# Redesigning a minibinder for dUTP diphosphatase

The target is dUTP diphosphatase from Olsenella.

Target sequence: MRIRYVDGPRAARQHREDAGWDCKADTGGEDVTIEPGGRALIDLGFAMDVPVGHVALIVPRSGLAAKFGVTVLNSPGVIDPGYHGHVKACLVNLGDEPFVVHQGDRVAQALFVATEDVVWQLVDGFEDSERGDGGFGSTGVSRRDGRQ

Starting binder: MVEVKEKEDFYVVKLERIKNGRRDLIVLRLPKSPNVDYEDLLEKAEEFFEEFEAVADFKDVDKIYKIADDLEEAAK

All structures and outcomes here are computed predictions rather than measurements, so real binding may differ.

## 1. Tyr65 to Lys

Tyr65, on the binder's second helix, rests against target Leu41 and Lys88 and hydrogen-bonds to the Lys88 backbone. What happens with lysine here?

Result: The variant ranks about the same, and the starting design remains the current lead. Lys65 keeps only the Leu41 contact, suggesting that the ring's hold on Lys88 is dispensable.

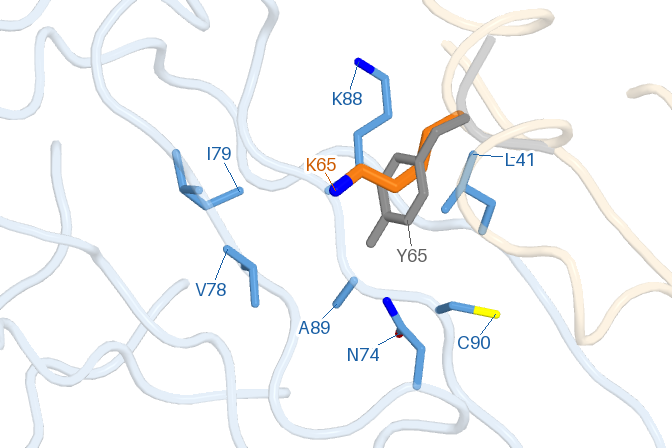
Tyr65 to Lys, with the old side chain gray, the new one orange, and target residues, including Leu41 and Lys88, blue. Throughout, dashed lines are the polar contacts of just the one model drawn; the text counts only contacts that most of the models share.

## 2. Val27 to Lys

On the binder's third strand, Val27 nestles against target Val32 and Ile42 and pairs its backbone with Leu41. How does lysine fare?

Result: It ranks worse and is dropped. Backbone pairing survives, and Lys27 reaches target Thr27 and the Glu30 backbone, but it loses Ile42. A compact, nonpolar side chain probably suits this hydrophobic patch better.

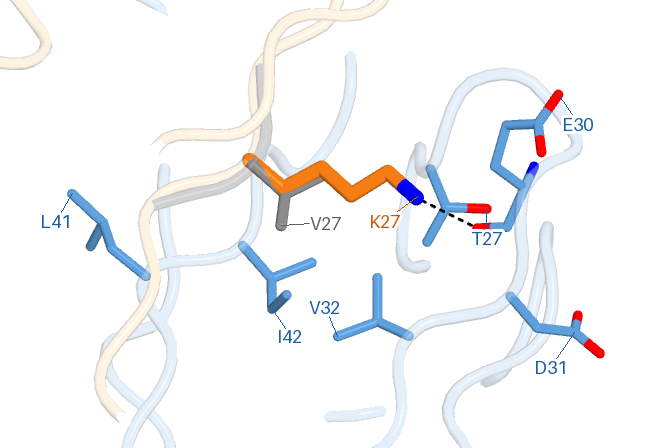
Val27 to Lys beside target Thr27, Glu30, Val32 and Ile42.

## 3. Glu51 to Leu

Glu51, on the binder's first helix, makes no lasting contact with the target. Does leucine make a difference?

Result: The ranking is essentially unchanged, and the current lead stays. Leu51 does not engage the target either, which likely explains the indifference.

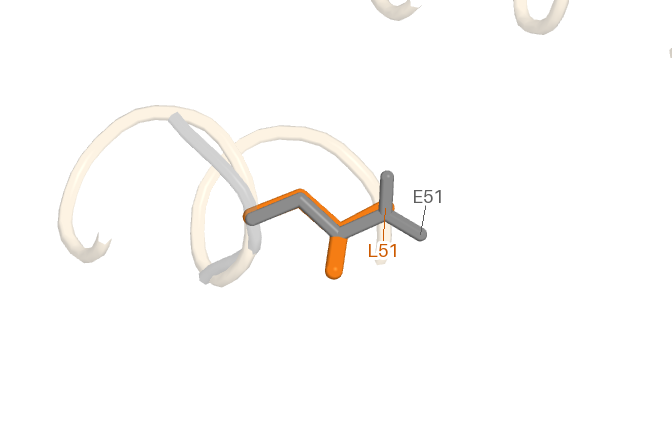
Glu51 to Leu, with no target residue near enough to show.

## 4. Tyr65 to Ala

What if binder Tyr65, which lies against target Leu41 and Lys88, is shortened to alanine?

Result: This variant ranks about level with the current lead and is not adopted. Ala65 only grazes Leu41, while elsewhere binder Asp24 gains a salt bridge to target Arg39. The ring again seems optional, though shifts elsewhere may compensate.

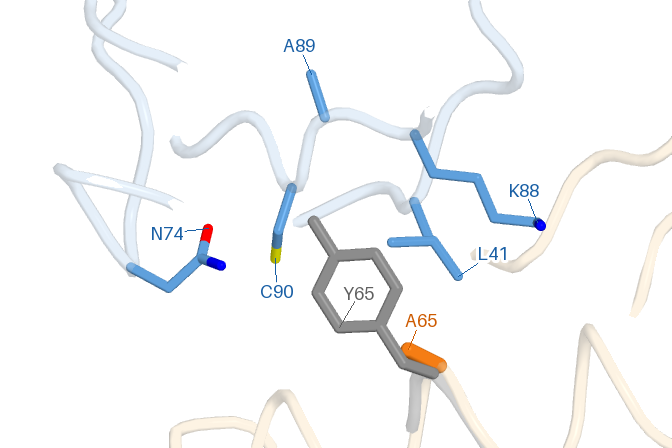
Tyr65 to Ala near target Leu41 and Lys88.

## 5. Ala56 to Pro and Lys59 to Gly

In a binder loop, Ala56 has no stable target contact, and Lys59 only brushes target Arg39 and Leu73. What do proline at 56 and glycine at 59 do together?

Result: The pair ranks better and becomes the current lead. Their own contacts are unchanged, but nearby binder Val61 now meets target Leu73. Proline restricts a backbone and glycine frees it, so the loop may settle more favorably; neither change can be credited alone.

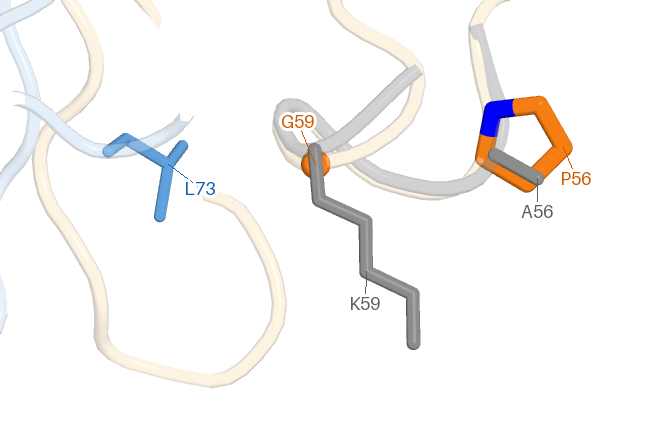
Ala56 to Pro and Lys59 to Gly, with target Leu73.

## 6. Arg29 to Met and Ala68 to Phe

Arg29, on the binder's third strand, forms a salt bridge with target Asp26 and a backbone hydrogen bond to Asp43. Binder Ala68, on the second helix, touches target Lys88. How do methionine and phenylalanine compare?

Result: The variant ranks far worse and is discarded. The binder can no longer be placed reliably on the target. Lost charge pairing or crowding at 68 could be responsible, but this variant cannot separate them.

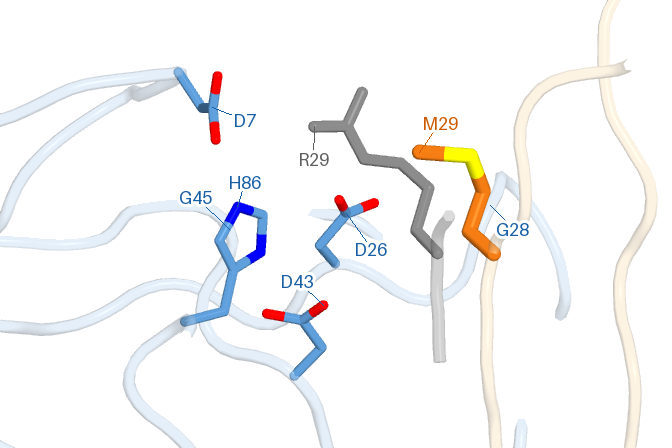
Arg29 to Met near target Asp7, Asp26 and Asp43.

## 7. Lys5 to Phe

Lys5, on the binder's first strand, lies along target Glu30 and pairs with its charge. What follows from putting phenylalanine there?

Result: The ranking hardly moves, so lysine stays. Phe5 still touches Glu30, and the lost salt bridge appears to matter little.

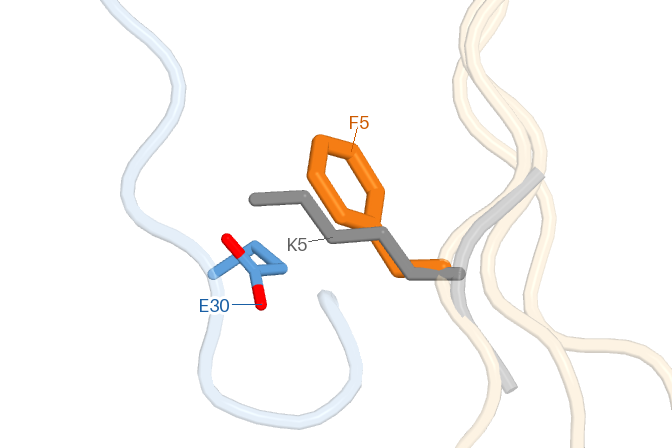
Lys5 to Phe beside target Glu30.

## 8. Arg22 to Lys

Arg22, on the binder's third strand, sits close to another positive residue, target Arg39. Does a swap to lysine matter?

Result: Lysine ranks better, giving a new current lead. Lys22 only skims target Gly37 and Arg39, and Arg39 trades its salt bridge with binder Asp57 for one with binder Asp24. A slimmer side chain may ease local repulsion and crowding, although binder Arg17 now lies near Arg39.

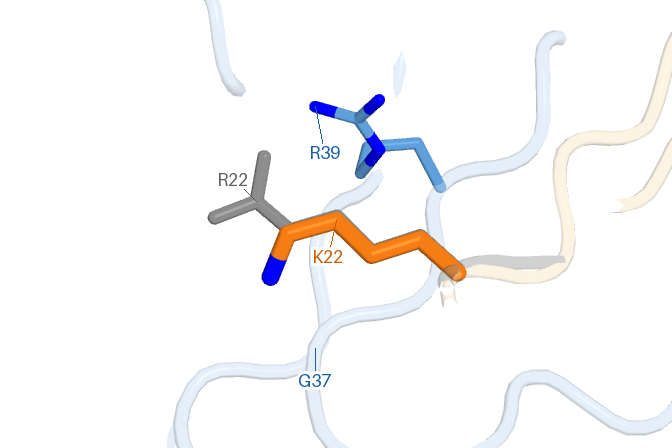
Arg22 to Lys beside target Gly37 and Arg39.

## 9. Ala68 to Leu

Binder Ala68 sets its methyl group against target Lys88. What does leucine do in that space?

Result: It ranks far worse and is rejected, with no dependable binding arrangement predicted. The helix probably sits too close to the target to accept bulk here, which would also fit the Phe68 in variant 6.

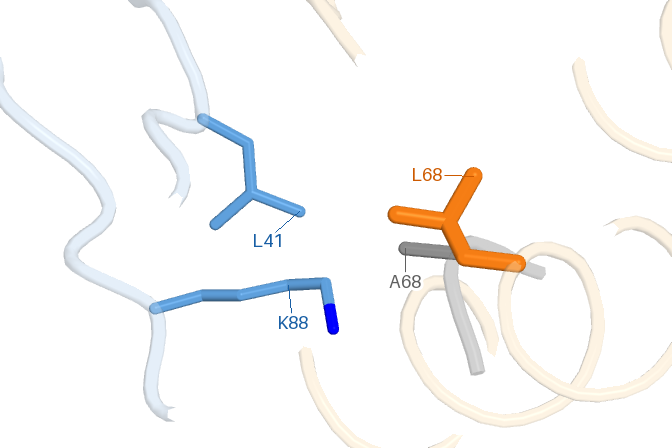
Ala68 to Leu near target Leu41 and Lys88.

## 10. Leu25 to Asp

Leu25, on the binder's third strand, contacts target Ala40 and shares backbone hydrogen bonds with Arg39 and Leu41. How does aspartate fare?

Result: The variant ranks worse, so leucine is kept. Asp25 retains those same contacts, leaving no obvious explanation there. One possibility is the cost of shielding a charge from water beside nonpolar Ala40.

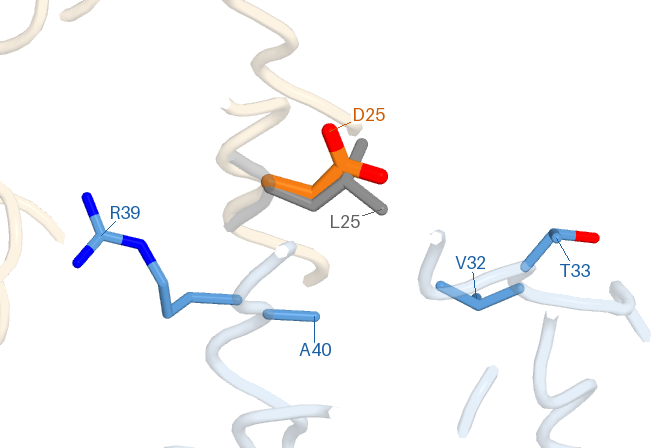
Leu25 to Asp near target Val32, Arg39 and Ala40.

## 11. Lys22 to Trp

Binder Lys22 makes only glancing contact with target Gly37 and Arg39. What about tryptophan?

Result: Tryptophan ranks far worse, and the current lead stands. The ring presses against both residues, but the binder's second helix loses contacts with target Leu73, Asn74 and His86. Bulk here may tilt the binder, consistent with lysine also outranking arginine.

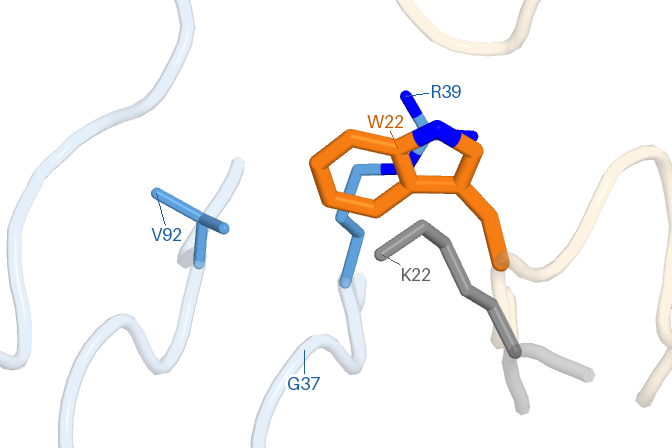
Lys22 to Trp near target Gly37, Arg39 and Val92.

## 12. Asp24 to Arg

Asp24, on the binder's third strand, forms a salt bridge with target Arg39. What happens when arginine takes its place?

Result: This change ranks far worse and is dropped. Arg24 lies against Arg39, and binder Phe58 loses its contact with that residue. Turning attraction into repulsion is the likely cause.

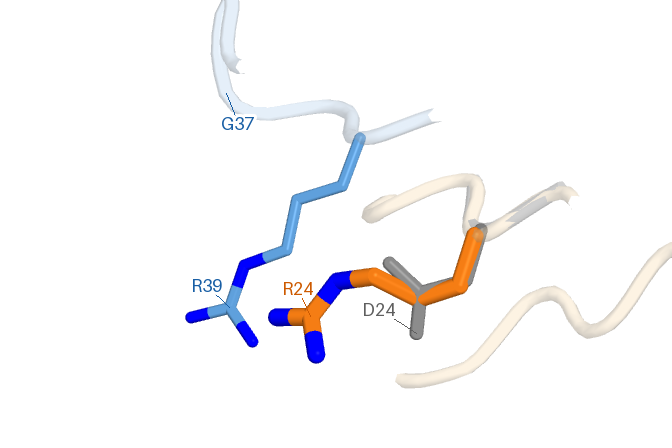
Asp24 to Arg beside target Gly37 and Arg39.

## 13. Asp24 to Trp and Tyr65 to His

Binder Asp24 pairs with target Arg39, while binder Tyr65 now touches target Leu41, Asn74 and Cys90. How do tryptophan and histidine perform?

Result: Together they rank far worse, and neither is kept. Trp24 leans on Arg39 without a salt bridge, and His65 retains only Leu41. Position 65 tolerates other changes, so suspicion falls on position 24, though this variant does not isolate it.

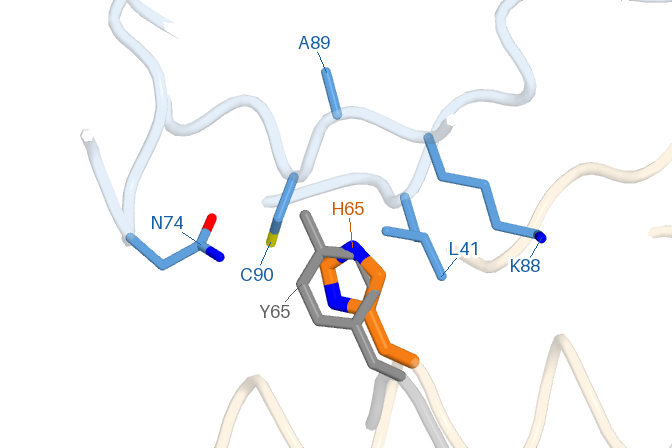
Tyr65 to His near target Leu41, Asn74 and Cys90.

## 14. Pro31 to Lys

Pro31, on the binder's third strand, has no persistent target contact. Does lysine alter anything?

Result: The variant ranks better and takes over as the current lead. Lys31 forms a salt bridge with target Asp7, and binder Arg29 gains hydrogen bonds to the backbones of target Asp7 and Gly45. The benefit probably comes from extending the interface to this acidic loop residue.

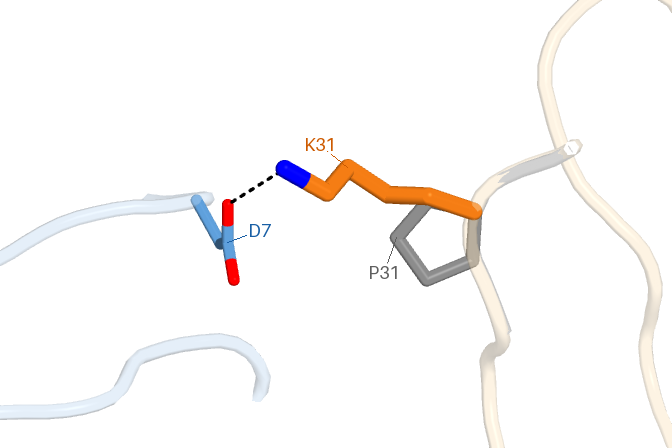
Pro31 to Lys beside target Asp7.

## 15. Ile26 to Val and Arg29 to Met

On the binder's third strand, Ile26 rests on target Leu41. Binder Arg29 pairs with target Asp26 and hydrogen-bonds to Asp7, Gly45 and Asp43. What do valine and methionine bring?

Result: The combination ranks worse and is set aside. Val26 still meets Leu41. Met29 lies against target Asp26, Thr27, Gly28 and Asp43 but lacks the salt bridge and the bonds to Asp7 and Gly45, a plausible but unisolated cause. The milder drop than in variant 6 further implicates Phe68 there.

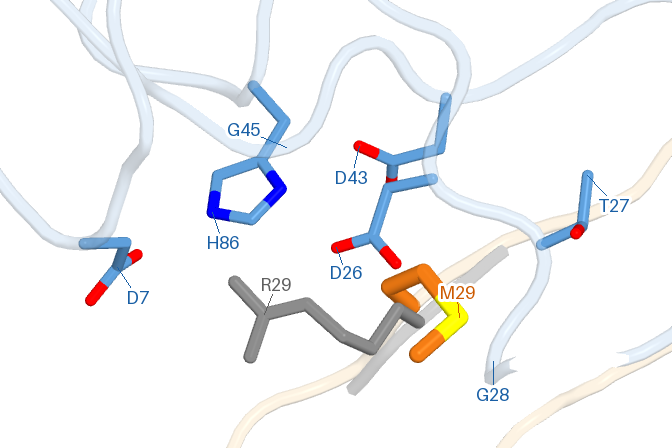
Arg29 to Met among target Asp7, Asp26, Asp43 and Gly45.

## 16. Leu25 to Tyr and Ile26 to Leu

Binder Leu25 and Ile26 contact target Ala40 and Leu41, respectively. How does the strand respond to tyrosine at 25 and leucine at 26?

Result: The current lead holds, as this variant ranks worse. Tyr25 adds contact with target Val32 and a hydrogen bond to the Thr33 backbone, while Leu26 scarcely reaches Leu41. Either the larger ring or the looser fit at 26 could be responsible.

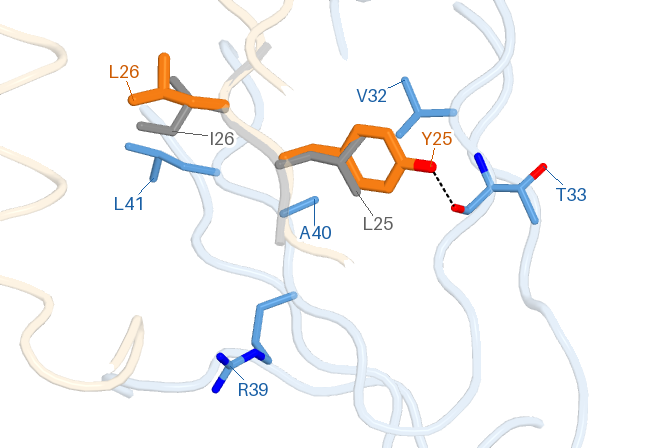
Leu25 to Tyr and Ile26 to Leu near target Val32, Thr33, Ala40 and Leu41.

## What this target wants from a binder

The best design is variant 14, which carries Arg22 to Lys, Pro31 to Lys, Ala56 to Pro and Lys59 to Gly. It ranks far better than the start, and its interface is predicted with confidence.

Final binder: MVEVKEKEDFYVVKLERIKNGKRDLIVLRLKKSPNVDYEDLLEKAEEFFEEFEAVPDFGDVDKIYKIADDLEEAAK

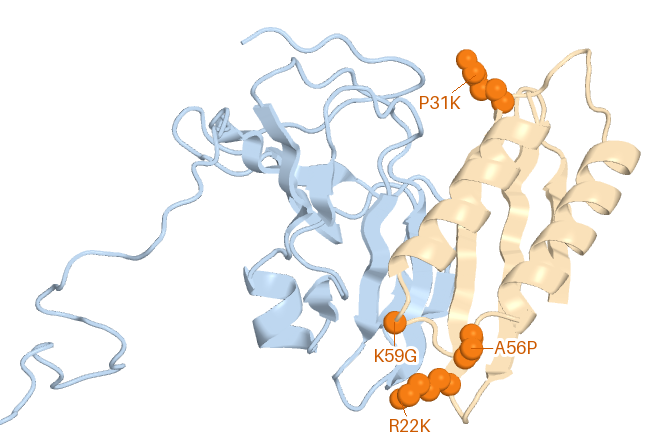
The final complex, with the target pale blue, the binder pale orange and the changed side chains as orange spheres.

The predictions favor a binder strand whose backbone, at positions 23, 25 and 27, pairs with target Arg39, Leu41 and Asp43. Its middle suits moderate, nonpolar side chains: Leu25, Ile26 and Val27. On either side, complementary charges are favored, with binder Asp24 facing target Arg39, binder Arg29 facing target Asp26, and binder Lys31 facing target Asp7.

Beside the strand, binder Phe58, Val61 and Ile64 cover a largely nonpolar target surface around Leu41 and Leu73, and binder Asp69 and Glu72 pair with target Lys88, though no variant tests these binder positions. Pro56 and Gly59 are favored as a pair, while positions 5, 51 and 65 tolerate the single changes tried.

For predicted binding, keep alanine at 68 and lysine at 22, and avoid extra bulk at either. Also avoid charges at 25 or 27, and changes that give up the salt bridges at 24 or 29.